# A minibinder against a Roizmanbacteria four-helix bundle

The starting design is an 88-residue helical minibinder that lays helices 1, 3 and 4 against its target, a four-helix bundle protein from Candidatus Roizmanbacteria. All structures and binding changes here are computed, not measured.

Target: MPAKNFKVEFMRRTFNFSLLLVKFISIVSPTATTKVIIDQVLRSGLSIGANVTEAQGSSSKNEFKNFIHHAYKSSLETRYWLTILKEIITDKEKSQVEPLINEVKEISKILGSILLTLKGKKIIHS

Starting design: MSFLRRIVKLLSRAIEGEDPELAREVVRELRRYERIFERRLARTRDPRKRRRTRTDLSHVRYLLRIARIPGFDSPREFLRLLREVERR

Computed backbone of the complex, before any changes:
């Protein structure tokens, strides 16, 4: 029961992050440099929600863990690219990217915690 | 990669403008890319090219799920959800 509600809530959270990311990227002024970094942000950022969503359809614990691991690596990469992007965008855009950086940091913490739980659980019955 | 930036911009415009025709065009383009990447994955044996194609396919399918979640099949419902997210 609680684990099921947590999975739904977390999937929703990564979906909401994806929506906010899409909205933010659409307003960033394109330059040759920002285009390259935006491409990386989109690739890694959309991979977070994509992998979390695919994890829900997993047929084994190992398959689930692999999707979560990919989501985790993607979240760290997204934080990196958003931090780089922040340094080269306008002051108005900086205030809009900061909440995204903060949210992806929280998502990374949750994903890391899930991975530790999957490795450290001594009794897993269902 | 550049297709993602283009699709995302179109999707954002469709949502913000409450433009159902543009939203349907985005879905059609996503389905076209899905077929392209599926065919490429079926033909490609190079591990690096397969990984890239799988990632692209994963992104397309995820964006299609966003566009087809029950209650979000219209730009108005999508905008309502987005406003709720921003409020929280």
């Amino acid at each position: 029961m609680p684990a099921k509600n947590f999975k739904v809530e977390f999937m929703r959270r990564t979906f909401n992050f994806s929506l906010l990311l899409v909205k933010f990227i659409s307003i960033v002024s394109p330059t040759a440099t920002t285009k390259v970094i935006i491409d990386q942000v989109l690739r890694s950022g959309l991979s977070i929600g994509a992998n979390v969503t695919e994890a829900q359809g997993s047929s084994s614990k190992n398959e689930f863990k692999n999707f979560i691991h990919h989501a985790y690596k993607s979240s760290l990469e997204t934080r990196y690219w958003l931090t780089i992007l922040k340094e080269i965008i306008t002051d108005k855009e900086k205030s809009q990217v900061e909440p995204l950086i903060n949210e992806v940091k929280e998502i990374s913490k949750i994903l890391g915690s899930i991975l530790l739980t999957l490795k450290g659980k001594k009794i897993i019955h269902s | 990669m550049s297709f993602l930036r283009r699709i995302v911009k179109l999707l954002s415009r469709a949502i913000e403008g409450e433009d159902p025709e543009l939203a349907r065009e985005v879905v059609r383009e996503l389905r076209r890319y899905e077929r392209i990447f599926e065919r490429r994955l079926a033909r490609t044996r190079d591990p690096r090219k397969r990984r890239r194609t799988r990632t692209d396919l994963s992104h397309v399918r995820y964006l299609l799920r966003i566009a087809r979640i029950p209650g979000f099949d219209s730009p108005r419902e999508f905008l309502r959800l987005l406003r709720e997210v921003e409020r929280r």

Binder helix 1 covers target Val22, Leu42 and Leu46. Helix 3 runs from target Arg43 across to Phe15, while helix 4 meets target Asn16, Leu19, Leu20 and Lys23. Each step mutates the baseline, the best design so far.

## Helix 4 and the surface around target Leu42 and Leu46

Does E86L compromise recognition of the target? No, predicted recognition is essentially unaffected. On binder helix 4, Glu86 forms a salt bridge with target Lys23. Leucine instead packs against target Met11 and Arg12, and binder Val85 leaves target Leu20. The bridge may be dispensable, or the new packing may offset its loss.

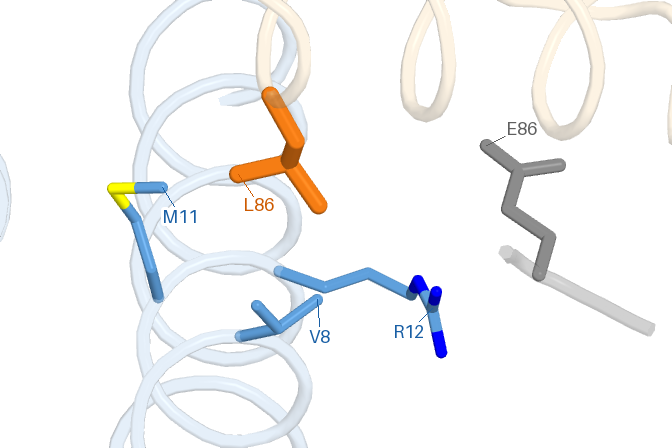
E86L near target Val8, Met11 and Arg12, with the old side chain gray, the new one orange and target residues blue. In every panel, a dashed line is a polar contact in that particular model; the text counts only contacts that most of the models share.

Is V8K beneficial, detrimental or neutral? Strongly detrimental, by prediction. Val8 on binder helix 1 rests against target Val22 and Leu42; with lysine, no reliable pose emerges. A long, charged side chain probably fits poorly between these hydrophobic residues.

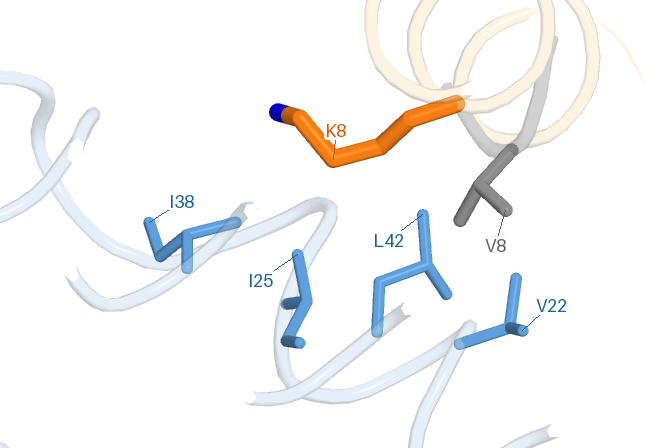
V8K beside target Val22, Ile25, Ile38 and Leu42.

How does L4A change binding? It erodes predicted binding. Leu4, one turn away on binder helix 1, covers target Leu42 and Leu46. The alanine variant cannot be placed confidently, perhaps because a methyl group is too short to cover them.

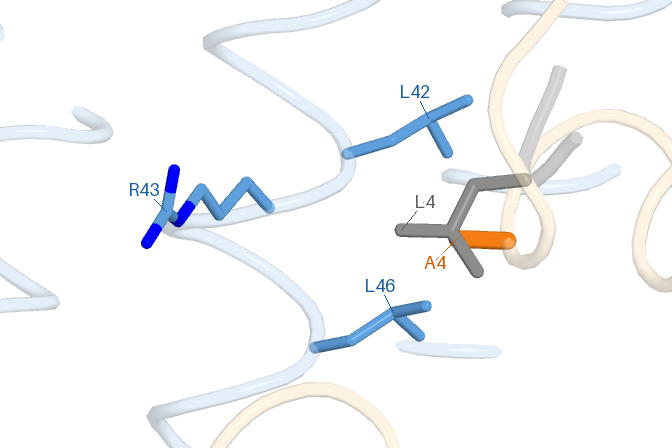
L4A beside target Leu42, Arg43 and Leu46.

Would L63Y disrupt binding? Yes, predicted binding is severely disrupted. Binder Leu63 reaches target Leu46 from helix 3, and tyrosine leaves the pose uncertain. Its rigid ring and polar hydroxyl may not fit the space leucine occupies.

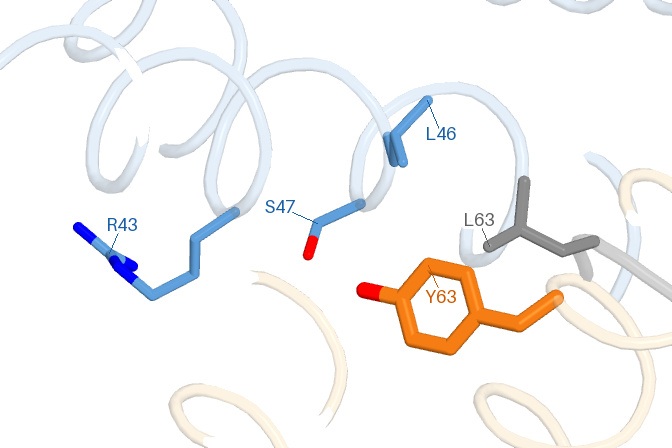
L63Y with target Arg43, Leu46 and Ser47.

## Binder Tyr62 and the rim

Is V85L likely to harm binding? No, it is expected to be neutral. Val85 on binder helix 4 touches target Asn16 and Leu20. Leucine keeps only Asn16, and binder Phe78 loses target Leu19, suggesting that these contacts contribute little. The starting design remains the baseline.

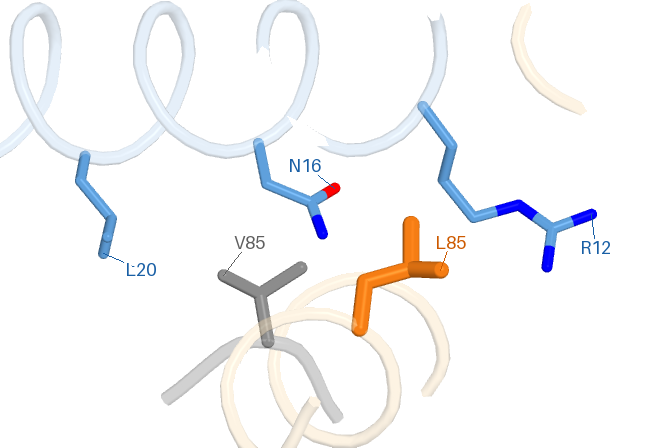
V85L near target Arg12, Asn16 and Leu20.

Is the Y62W variant worse at binding than the baseline? Yes, it is predicted to be worse. Tyr62 on binder helix 3 hydrogen-bonds to target Ser18 and lies against Ser18, Leu46, Gly49 and Ala50. Tryptophan yields no dependable pose. It lacks the hydroxyl, and its larger ring may overfill the hollow above these mostly small residues.

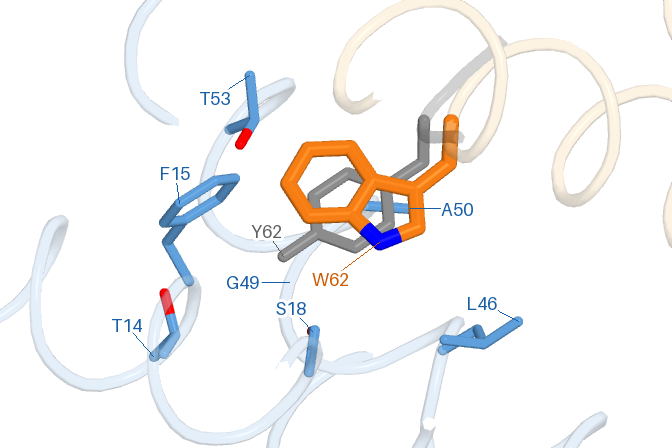
Y62W among target residues including Ser18, Leu46, Gly49 and Ala50.

Does E16R compromise recognition? No, modelled recognition stays about the same. Glu16 on binder helix 1 only grazes target Lys23 and Ser26, and arginine just brushes Ser26. Charge seems to matter little at such a marginal contact, and the mutation is not kept.

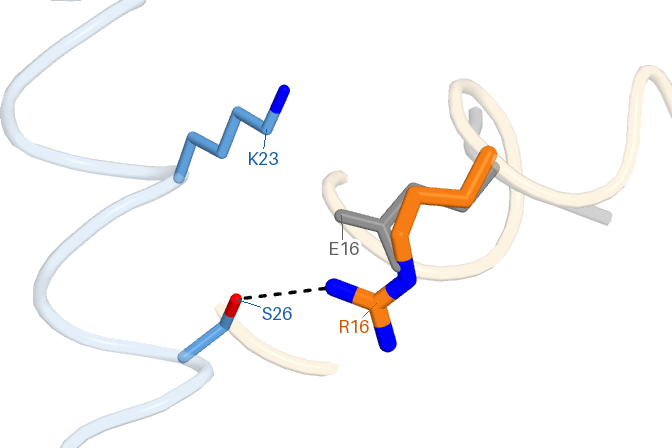
E16R near target Lys23 and Ser26.

Which describes P70M+R88M: beneficial, detrimental or neutral? Beneficial in the prediction, so both mutations enter the baseline. Neither binder position, 70 in helix 3 or 88 at the chain's end, contacts the target consistently before or after. Binder Phe78 and Val85 lose target Leu19 and Leu20, respectively. The contacts do not explain the gain. Replacing proline might steady the helix, but neither mutation is tested alone.

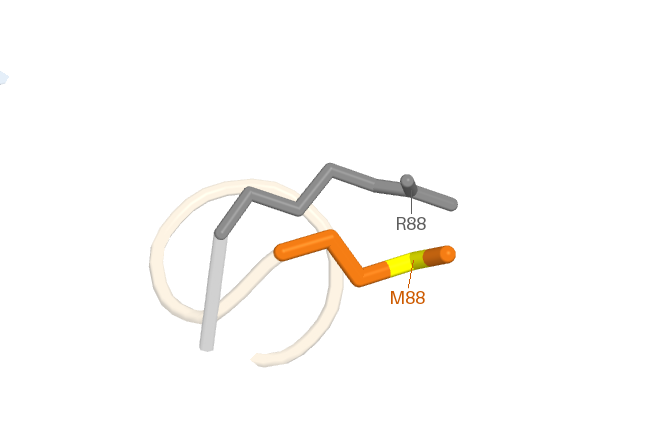
R88M, with no target residue close enough to be drawn.

## From target Asp39 to Phe15

What does R5Q+H59Q do to binding? It sharply erodes predicted binding, leaving no trustworthy pose. Arg5 on binder helix 1 forms a salt bridge with target Asp39 and lies along Lys35, Ile38 and Leu42. His59 on binder helix 3 hydrogen-bonds to target Ser47 and the Arg43 backbone, and packs against Arg43 and Leu46. Glutamine has neither arginine's charge nor histidine's ring, so either loss could be responsible.

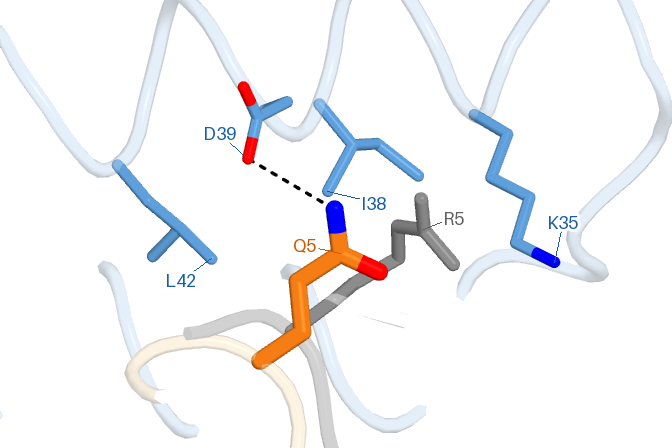
R5Q with target Lys35, Ile38, Asp39 and Leu42.

Would L4I+L63K disrupt binding? Yes, the predicted disruption is severe, and the pose becomes uncertain. In the baseline, both binder leucines touch target Leu46, and Leu4 also meets Leu42. Lysine brings charge to this hydrophobic patch while isoleucine moves a branch closer to the backbone. Either could spoil the fit.

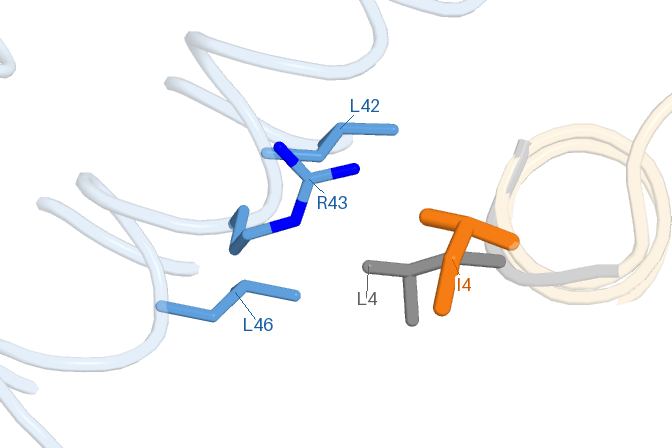
L4I, laid onto the baseline pose, beside target Leu42, Arg43 and Leu46.

Is I66N+E86I likely to be harmful? Yes, it is expected to be very harmful. Like Ile66 on binder helix 3, asparagine touches target Phe15, and it adds a hydrogen bond to Thr53. Binder Glu86 has no stable contact in this baseline, and isoleucine only skims target Leu20.

Elsewhere, binder Arg5 and Tyr62 gain hydrogen bonds to the target backbone at Lys35 and Thr14, respectively, and binder Leu11 meets target Val22. Binder Arg5 loses target Ile38, and binder Ile69 loses target Phe15. Poorer hydrophobic cover of Phe15 may outweigh the new bonds, though the mutations' effects cannot be separated.

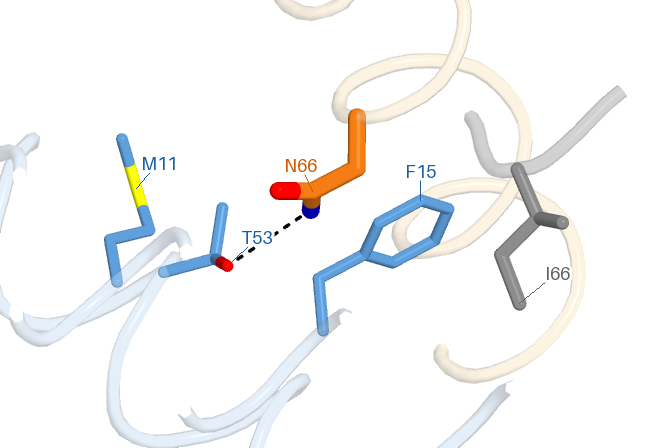
I66N with target Met11, Phe15 and Thr53.

Does the I66Y+V85S variant bind worse than the baseline? Yes, according to the prediction. Binder Tyr66 keeps isoleucine's contact with target Phe15 and adds Leu19, while binder position 85 makes no lasting contact either way. However, binder Arg5 loses target Ile38, and binder Ser12 loses its hydrogen bond to target Ser26. The bulkier ring might shift helix 1's seating, but the serine could also contribute.

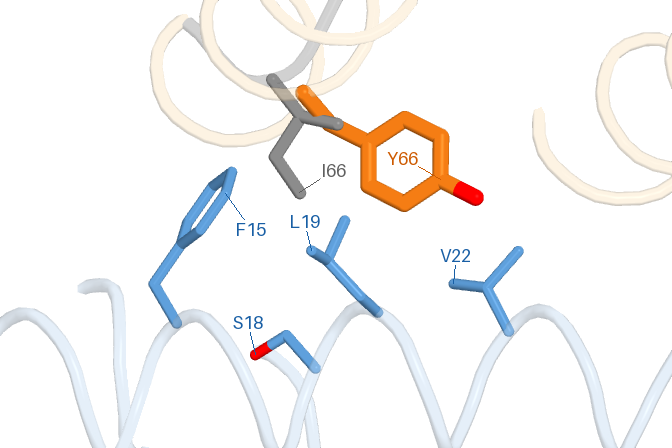
I66Y beside target Phe15, Ser18, Leu19 and Val22.

## Helix 4 and the surface around target Val22 and Met11

Does L81A compromise recognition? No, predicted recognition improves, and Ala81 joins the baseline. Neither side chain at this position on binder helix 4 steadily touches the target, so contacts offer no explanation. The smaller residue may change how the binder's own helices settle.

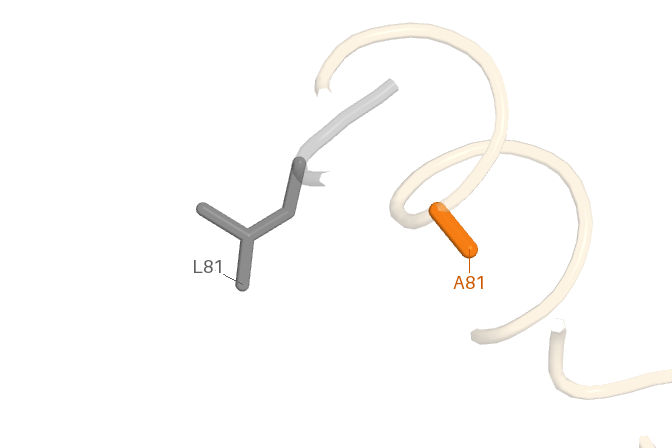
L81A, with no target residue near enough to be shown.

Is V8I beneficial, detrimental or neutral? It is predicted to be strongly detrimental. Isoleucine retains valine's contacts with target Val22 and Leu42, but neighboring binder Arg5 no longer packs against target Ile38 or Leu42. Together with V8K, this suggests a snug site where even one extra carbon is too much.

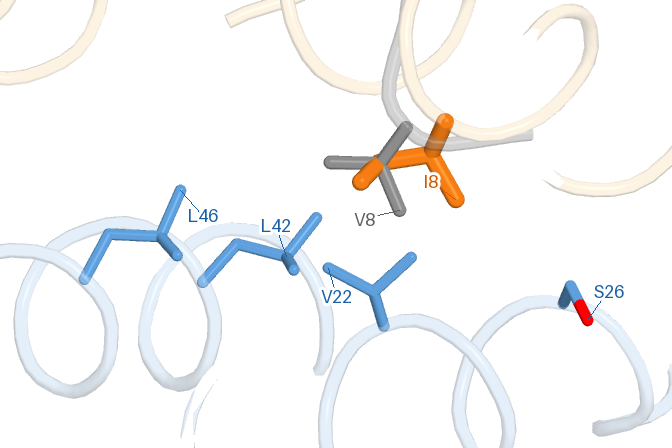
V8I among target Val22, Ser26, Leu42 and Leu46.

How does R65W affect binding? It boosts predicted binding and is carried forward. Arg65 on binder helix 3 packs only against target Thr53, whereas tryptophan also reaches Met11 and Phe15. Its broad aromatic ring probably covers this hydrophobic patch better than a flexible, charged chain can.

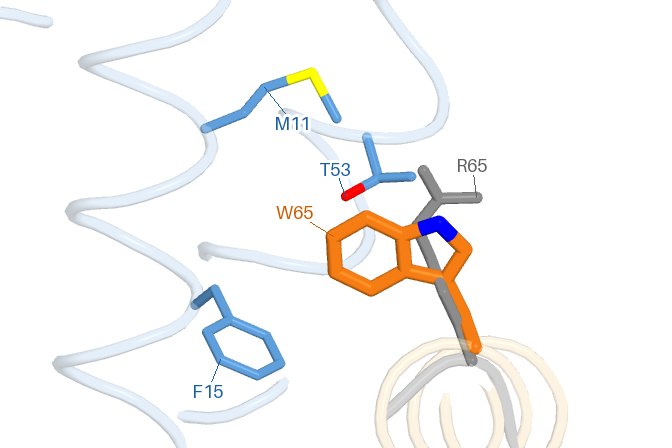
R65W with target Met11, Phe15 and Thr53.

Would S74L+V85I disrupt binding? Yes, modelled binding suffers greatly. Binder position 74, in a loop, has no consistent target contact either way. Binder Val85 touches target Leu19 in this baseline, a contact isoleucine loses. Binder Met70 moves from target Phe15 to Leu19, and binder Ser12 gains target Val22. Uncovering part of Phe15 may be costly, but neither mutation can be singled out.

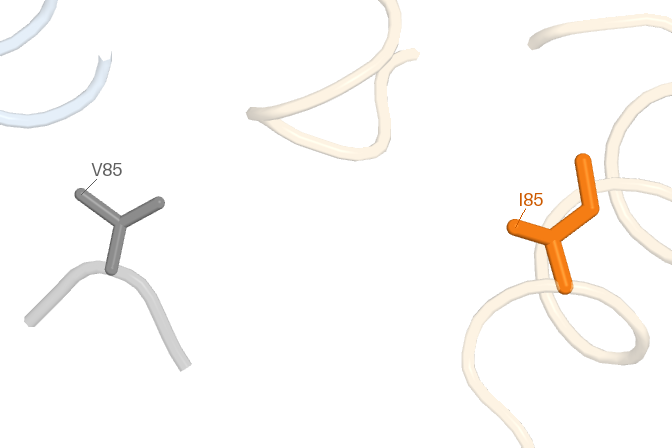
V85I, with no target residue within drawing range.

Is E77Q likely to harm binding? No, it is expected to be neutral. Neither glutamate nor glutamine at this site on binder helix 4 makes a steady target contact, so removing the charge plausibly matters little. The baseline stands.

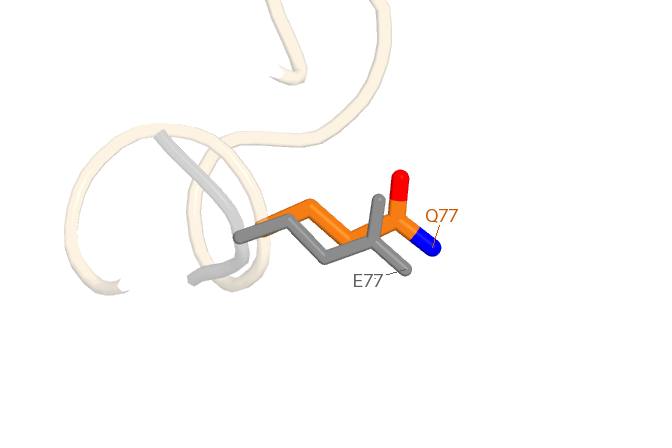
E77Q, with no target residue close enough to appear.

## The whole interface

The best design carries R65W+P70M+L81A+R88M. It has a confidently modelled interface and is predicted to bind far better than the start.

Final design: MSFLRRIVKLLSRAIEGEDPELAREVVRELRRYERIFERRLARTRDPRKRRRTRTDLSHVRYLLWIARIMGFDSPREFLRALREVERM

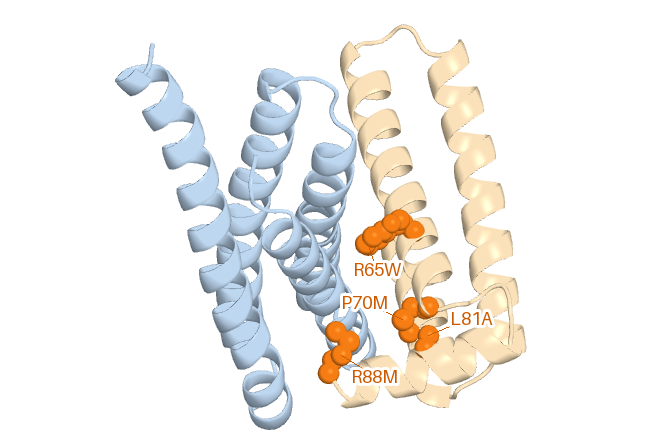
The final complex, with the target pale blue, the binder pale orange and the changed side chains as orange spheres.

What does this target want from a binder? The predictions favor closely fitted aliphatic side chains over target Val22, Leu42 and Leu46: leucine at binder positions 4 and 63, and valine at 8. They favor binder Tyr62 against target Ser18, Gly49 and Ala50. Binder Arg5 and His59, tested only together, appear worth keeping for their polar contacts with target Asp39, Arg43 and Ser47.

Around target Phe15, the predictions favor hydrophobic cover. Binder Trp65 has the clearest support, with Ile66, Ile69 and Met70 also touching that ring in the final model. Binder Ala81 is favored too, without a direct contact.

The changes to avoid are added bulk at binder positions 8, 62 and 63, charge in the aliphatic patch, and trimming binder Leu4 to alanine. Single mutations at binder positions 16, 77, 85 and 86 make little predicted difference.